Our target is a NERD domain-containing protein from Salicibibacter, or possibly one domain of it.

Target sequence: MNLKPRETPGELKVLRMLRARMTLPDDQHYLNLEQGYAGEQIMDGWLEGLSNDCLLIDDLLLEQNRRIFQIDSLLVFQEKIYMLDAKHSAGDFYIDGDKWKAISGTEIQDPLLQMKRSITLLRKLLQQLRINLPIGYFLVFTHPEFYLYNAPPDLPAVFRPQVPRFLKKLAPALDCNNRHSPSD

Starting binder: MNNPIFYFLKILYDIIVKSKSDDDDDDDDDDEEKRVLRNIEKYLEKRTDPVSKRLLRKVRKLLAS

Computed backbone of the complex, before any changes:
Amino acid sequence: MNLKPRETPGELKVLRMLRARMTLPDDQHYLNLEQGYAGEQIMDGWLEGLSNDCLLIDDLLLEQNRRIFQIDSLLVFQEKIYMLDAKHSAGDFYIDGDKWKAISGTEIQDPLLQMKRSITLLRKLLQQLRINLPIGYFLVFTHPEFYLYNAPPDLPAVFRPQVPRFLKKLAPALDCNNRHSPSD
Amino acid sequence: MNNPIFYFLKILYDIIVKSKSDDDDDDDDDDEEKRVLRNIEKYLEKRTDPVSKRLLRKVRKLLAS
């Protein structure tokens, strides 16, 4: 059951209206918001197939010690929670040592850095509430034209061909048997 | 009370309560909050334990206001 379904972000609504009437000062910012939202909507479609025995919460905005963080999708099961972050980049990328790069050689931000910050803050929040649950986390790559060279096998990522297996692993998580996220 | 689902229902409820006590009303935010509270209500209606029933009464009070 989705307790908080994703809605179009307010800034994106405003930029869509303005862009129809004028040239935006930062059109690249608009395009980035559209790309991010499209990826999130694709992931939402995949997660609709999960059973009603888990809770789904989209666009969860939390605060811990005056630090704000957002979770794209949170899945709550009986004995574990998962944080999912949609990435909707197209094209070829590779990992060189500890760096992520576009095929051109241009270094990009490591998409796990922000997610690890959010996990740290969520863990502290849950600890203050005396909740001791394992947290699994994954980058979910939603664009069909995405390819990542040199991904280590333990990368906390779900590539598009893996999505059906990933969802099956989540669905049987309602069975009493122990289930582990690869990223834990 | 070792049900992680209930903890996240309570977290969402508490966020909505804090927003209402500290904030000016935005009609779009109020509509979304009511949808979230309705979803919480639907889940809690299927529960029979005393803690879930207590939260259900609080949720229904907010929906009635």

Every structure and binding effect here is predicted by computer, not measured at the bench.

## Round 1: N3S+P4K+I5S+I40A

We begin with N3S+P4K+I5S+I40A. On the binder's first helix, N3 grazes target Q78, P4 rests against Q78 and L133, and I5 meets L55. On its second helix, I40 brushes target L3.

Carrying these mutations, the binder is predicted to interact far more weakly than the starting design, which remains our incumbent. No reliable pose emerges. Lost nonpolar contact may contribute, but we can't single out a mutation.

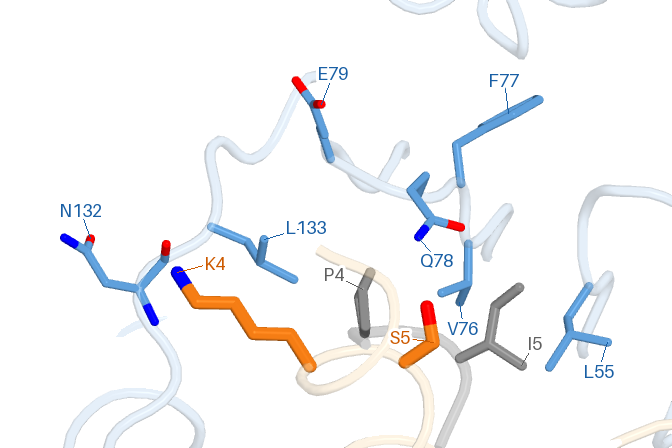
P4K and I5S overlaid on the earlier pose near target L55, Q78 and L133, with old side chains gray, new ones orange and target residues blue. Throughout, dashed lines are the polar contacts of just the one model drawn; the text counts only contacts that most of the models share.

## Round 2: Y43H

Next is Y43H, in the second helix, where the tyrosine lies against target M1 and L55.

When it is introduced, the modelled complex is much weaker, so we keep the tyrosine. The binder's placement becomes uncertain. Histidine is smaller and more polar, and may cover those greasy side chains poorly.

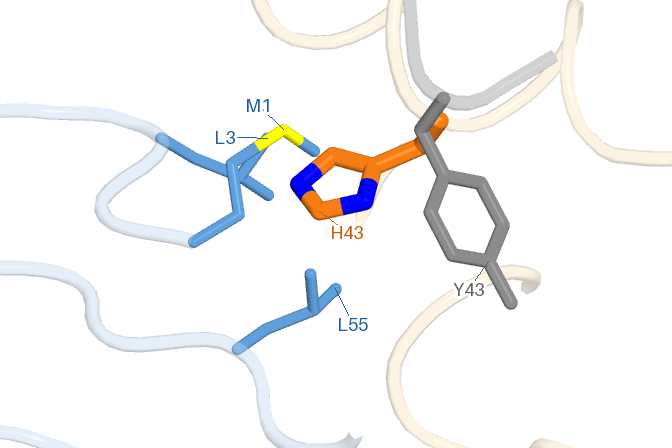
Y43H overlaid on the earlier pose beside target M1, L3 and L55.

## Round 3: N3Q+F8E+L9F+R35A

Now take N3Q+F8E+L9F+R35A. Binder N3 skims target Q78, F8 nestles among I57, L74, V76 and I81, L9 touches L3 and L55, and R35 forms a salt bridge with target E7.

Here's the takeaway: predicted binding deteriorates sharply, and the incumbent stays. There is no trustworthy pose. Burying a charge in a hydrophobic patch is a plausible cause, though the lost salt bridge or bulkier residue 9 could also matter.

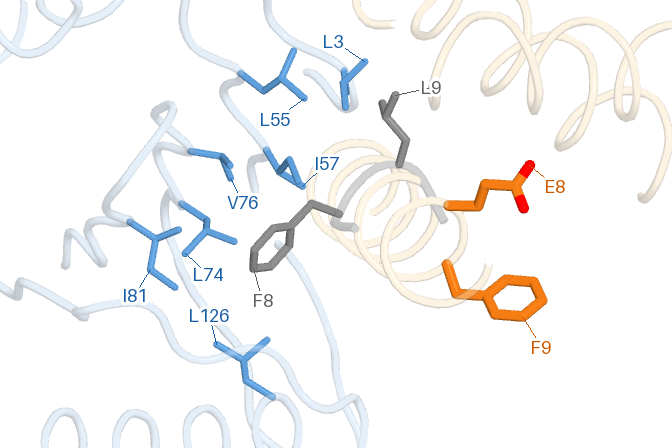
F8E and L9F overlaid on the earlier pose among target L3, L55, I57, L74, V76 and I81.

## Round 4: N3S+F8W+R35L+Y43A

N3S+F8W+R35L+Y43A again changes the binder's N3 near target Q78, F8 in the hydrophobic patch and R35 opposite target E7, along with Y43 against M1 and L55.

For this set, the model expects binding to fall, and we drop it. The binder finds no convincing position. Tryptophan may crowd the patch, while leucine cannot form a salt bridge and alanine gives up a ring, but the effects are entangled.

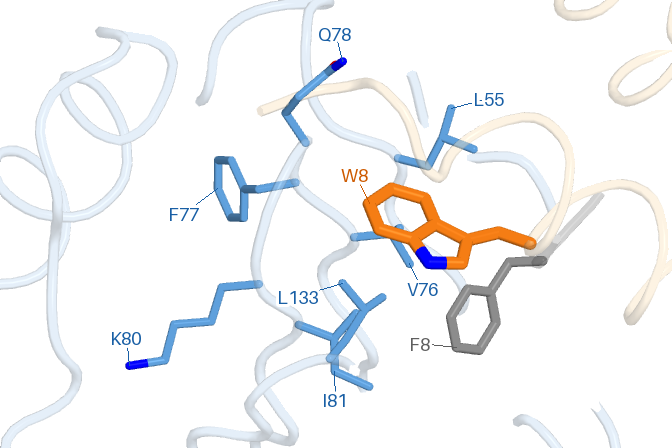
F8W overlaid on the earlier pose near target L55, V76, I81 and L133.

## Round 5: I5H

With I5H, we replace a first-helix isoleucine that leans on target L55.

Carrying I5H, the binder forms a stronger predicted interaction, and becomes the incumbent. The histidine hydrogen-bonds to the backbone of target D53 and V76, and lies against D53, C54, L55 and V76. It probably helps by keeping the nonpolar contact while satisfying backbone groups that isoleucine's side chain cannot.

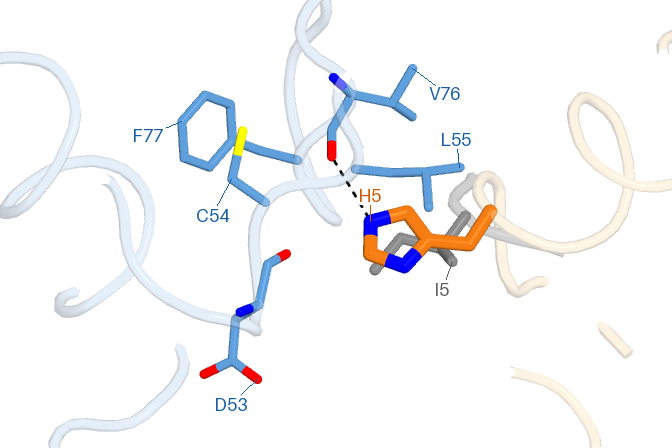
I5H beside target D53, C54, L55 and V76.

## Round 6: P4A

Next door, P4A replaces the proline that sits against target Q78 and L133.

When P4A is introduced, the predicted complex is tighter, so we carry it forward with I5H. Alanine keeps the L133 contact and makes a backbone-to-backbone hydrogen bond with Q78. Binder H5 now also reaches target F77 and Q78, although F8 loses touch with L126. Removing proline's ring frees a backbone NH and may let the helix settle closer.

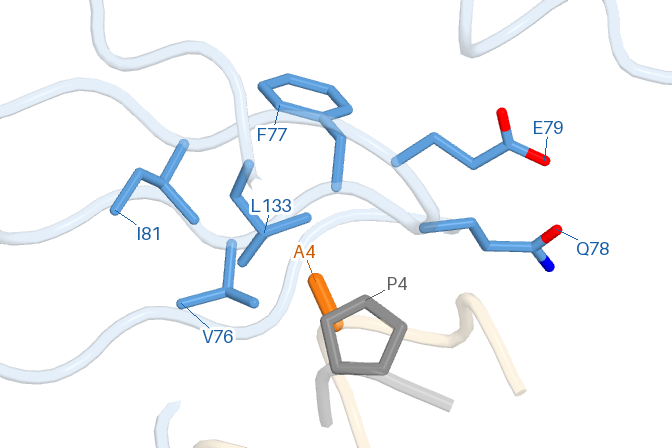
P4A near target F77, Q78 and L133.

## Round 7: Y43F

Y43F removes just the hydroxyl from the ring that covers target M1 and L55.

The takeaway is that predicted binding deteriorates badly, and tyrosine stays. Phenylalanine touches the same residues, while binder H5 loses contact with target Q78. That hardly explains so large a drop. Together with Y43H, it suggests that both the ring and its hydroxyl matter.

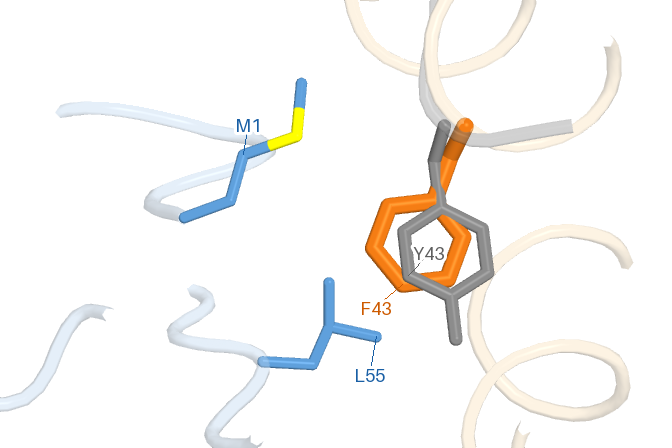
Y43F beside target M1 and L55.

## Round 8: I15M

Further along the first helix, I15M changes a residue that only brushes target L60, L61 and L62.

Here the model expects binding to hold about level, and the incumbent keeps its isoleucine. Methionine does settle against L60 and L62. Perhaps ordering its flexible side chain costs what the extra contact earns.

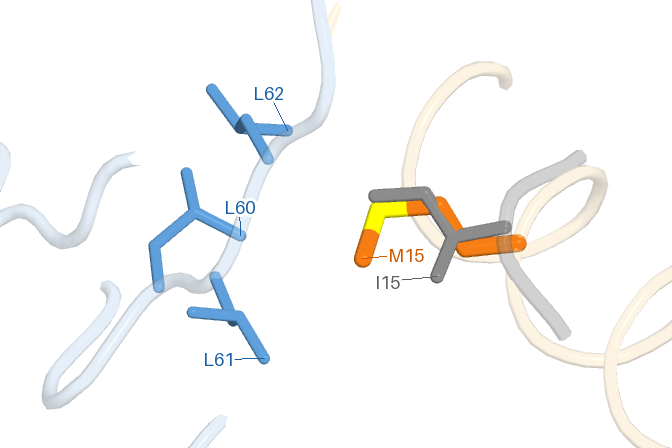
I15M near target L60, L61 and L62.

## Round 9: V36I

V36I adds a carbon to a second-helix residue that rests on target K4.

With it, the binder's predicted interaction roughly matches the incumbent's, so valine stays. Isoleucine touches the same lysine, and the extra carbon apparently finds nothing useful to do.

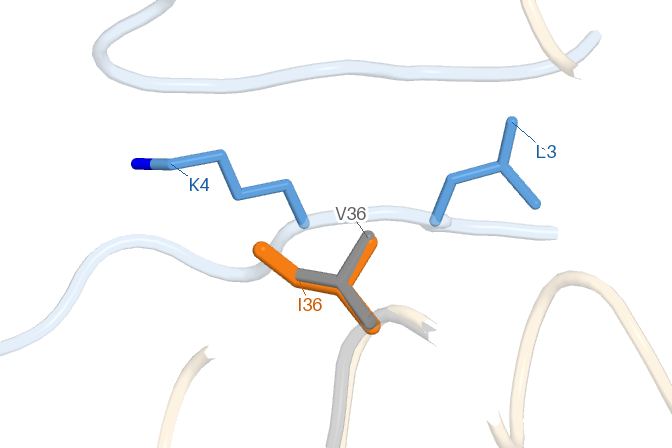
V36I beside target L3 and K4.

## Round 10: A4Y

A4Y puts an aromatic ring where alanine touches target L133 and shares a backbone hydrogen bond with Q78.

When it goes in, the computed complex is far weaker, and we keep alanine. Tyrosine contacts Q78 and L133, but the hydrogen bond disappears, and binder H5 loses target F77 and Q78. The bulk probably props this end of the helix away.

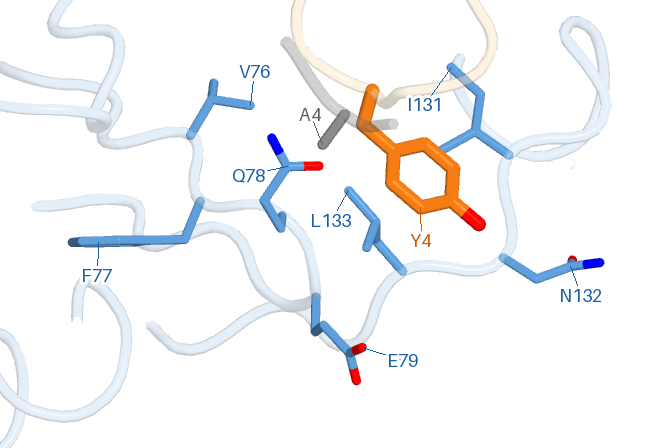
A4Y near target F77, Q78 and L133.

## Round 11: A4W

A4W replaces the same alanine, with its bond to target Q78 and its contact with L133.

The takeaway for A4W is a steep decline in predicted binding, leaving the incumbent in place. This time the pose itself is in doubt. As with tyrosine, there seems to be too little room.

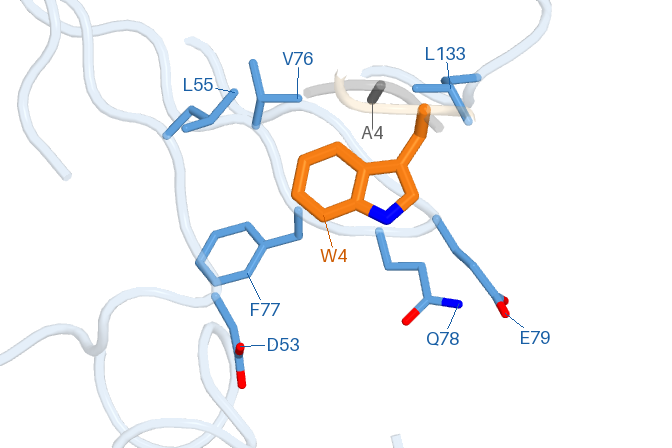
A4W near target V76, Q78 and L133.

## Round 12: L12F

L12F changes the first-helix leucine that sits against target L3 and I57.

For L12F, the model expects binding to fall a long way, so leucine stays. No dependable pose appears. Both residues are hydrophobic, which points to shape: a rigid ring may not fit where a branched chain does.

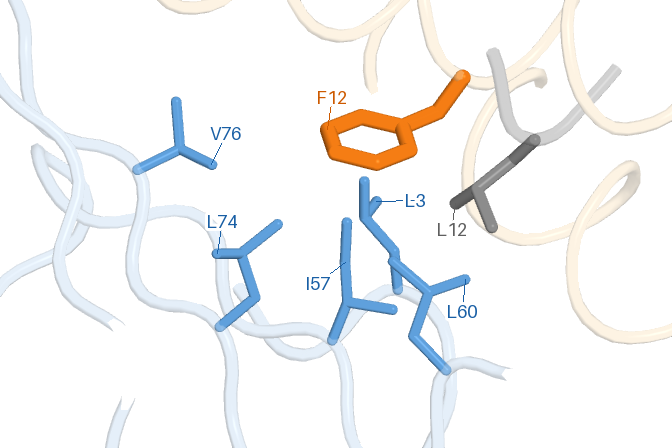
L12F among target L3, I57, L60 and L74.

## Round 13: A4N+L12G+E32Y+V36W

A4N+L12G+E32Y+V36W spans both helices. Binder A4 meets target Q78 and L133, and L12 meets L3 and I57. Binder V36 touches target K4, while E32 forms a salt bridge with that lysine and sits near the like-charged E7.

Carrying all four, the binder is predicted to interact much more weakly than the incumbent, which stands. Its placement is unresolved. Glycine strips away hydrophobic surface and can loosen a helix, and tyrosine removes a charge pair, but we can't apportion the loss.

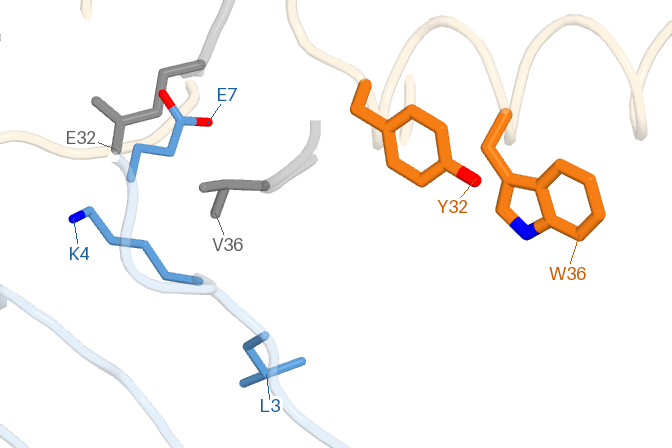
V36W and E32Y overlaid on the earlier pose beside target L3, K4 and E7.

## Round 14: H5S

H5S replaces the histidine that hydrogen-bonds to the backbone of target D53 and V76 and also touches L55, F77 and Q78.

With serine introduced, the predicted complex is far weaker, and we retain histidine. The model can't place the binder with any certainty. Serine can make hydrogen bonds, but is probably too short to span this site.

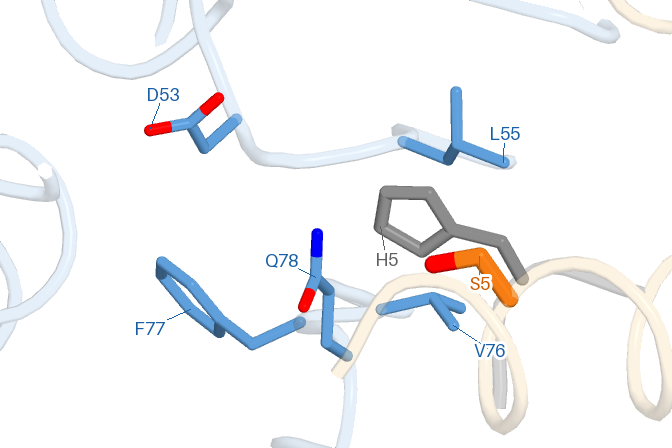
H5S overlaid on the earlier pose near target D53, L55 and V76.

## Round 15: H5Y

H5Y offers a larger ring in place of that histidine bridging target D53 and V76.

Here's the takeaway: expected binding deteriorates greatly, so histidine stays. Again the pose is unreliable. Tyrosine is longer and lacks ring nitrogens, so it likely can't reproduce the hydrogen-bond geometry.

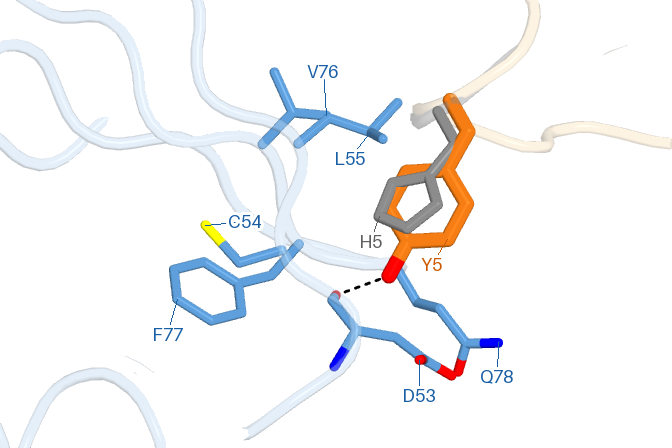
H5Y near target D53, L55, V76 and F77.

## Round 16: L12A

L12A shortens the side chain lying against target L3 and I57.

The model expects binding to fall sharply, and we keep leucine. Alanine reaches L3 but not I57, and the binder shifts. Its V36 picks up target L3, but its A4 loses the Q78 bond and L133 contact, and its H5 loses the bond to D53. Leucine seems to be a fitted spacer that positions the whole helix.

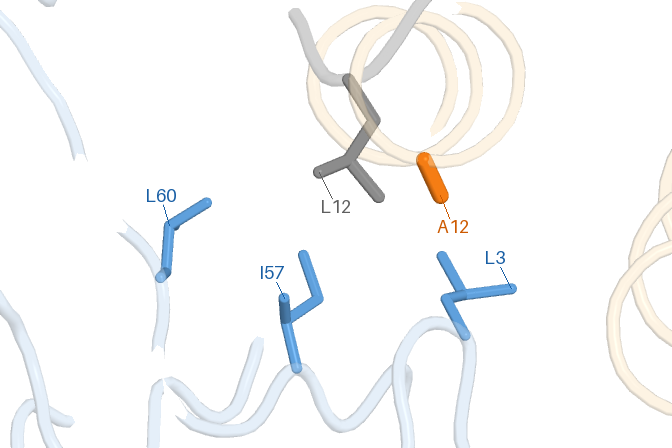
L12A beside target L3, I57 and L60.

## Round 17: A4D

A4D places a negative charge where alanine bonds to the backbone of target Q78 and touches L133.

Carrying A4D, the binder has a far weaker predicted interaction than the incumbent, which stays. No credible pose is found. Aspartate is larger than alanine and costly to strip of water, probably a poor match for a snug, partly nonpolar spot.

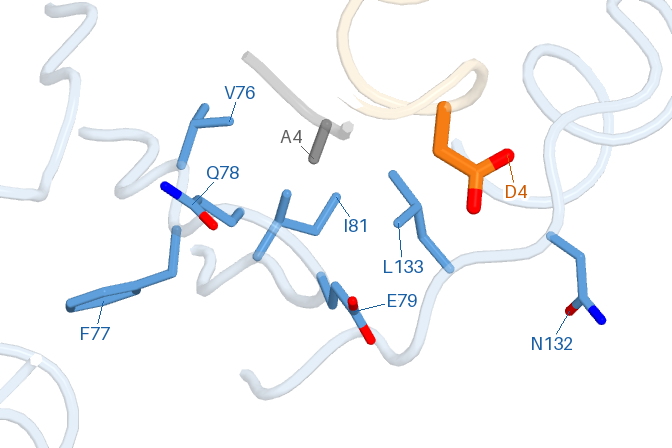
A4D overlaid on the earlier pose near target Q78, E79 and L133.

## Round 18: N3K+F6Y+Y7E+K42E

Now consider N3K+F6Y+Y7E+K42E. Binder N3 grazes target Q78, F6 has no steady partner, Y7 rests on I131, and K42 touches M1.

When these are introduced, the modelled complex is tighter, and this becomes the incumbent. Binder K3 hydrogen-bonds to the backbone of target L129 and lies along R130. Binder E7 touches L129 and I131, E42 still meets M1, and Y6 has no steady contact.

Nearby, binder A4 trades target L133 for I131 and loses its bond to Q78, whose backbone now bonds to binder N2. Binder F8 gains target L60, while H5 loses F77. The reseated helix tip may explain the gain, but no mutation can take the credit alone.

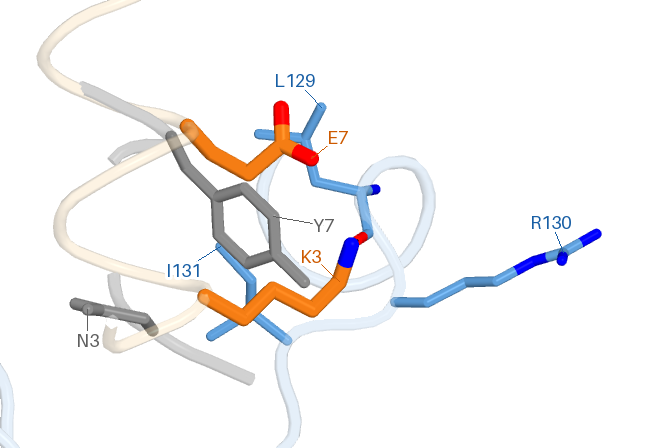
N3K and Y7E near target L129, R130 and I131, with the old binder overlaid on the new pose.

## What the target wants

That design is our best overall. It carries N3K+P4A+I5H+F6Y+Y7E+K42E and is predicted, with a confident pose, to bind far better than the start.

Final binder: MNKAHYEFLKILYDIIVKSKSDDDDDDDDDDEEKRVLRNIEEYLEKRTDPVSKRLLRKVRKLLAS

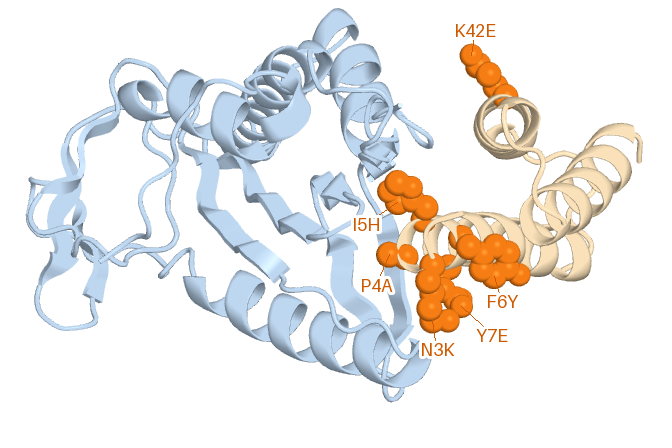
The final complex, with the target pale blue, the binder pale orange and side chains that differ from the start as orange spheres.

The predictions favor a first helix with small alanine at position 4, histidine at 5 to bond with the backbone of target D53 and V76, and leucine at 12 against target L3 and I57. Binder F8 fills the hydrophobic patch around target I57, L74 and V76, though it was never changed alone. Likewise, K3 and E7, beside target residues 129 to 131, are supported only as part of a set.

On the second helix, the predictions favor tyrosine at 43, over target M1 and L55. The modelled interface also retains salt bridges from binder E32 to target K4 and from R35 to target E7, plus a hydrogen bond from N39 to the backbone of target L3. Positions 15 and 36 tolerate the conservative swaps tried, without clear gain.

The predictions argue against bulk or negative charge at 4, serine or tyrosine at 5, shrinking or enlarging 12, and even close relatives of tyrosine at 43.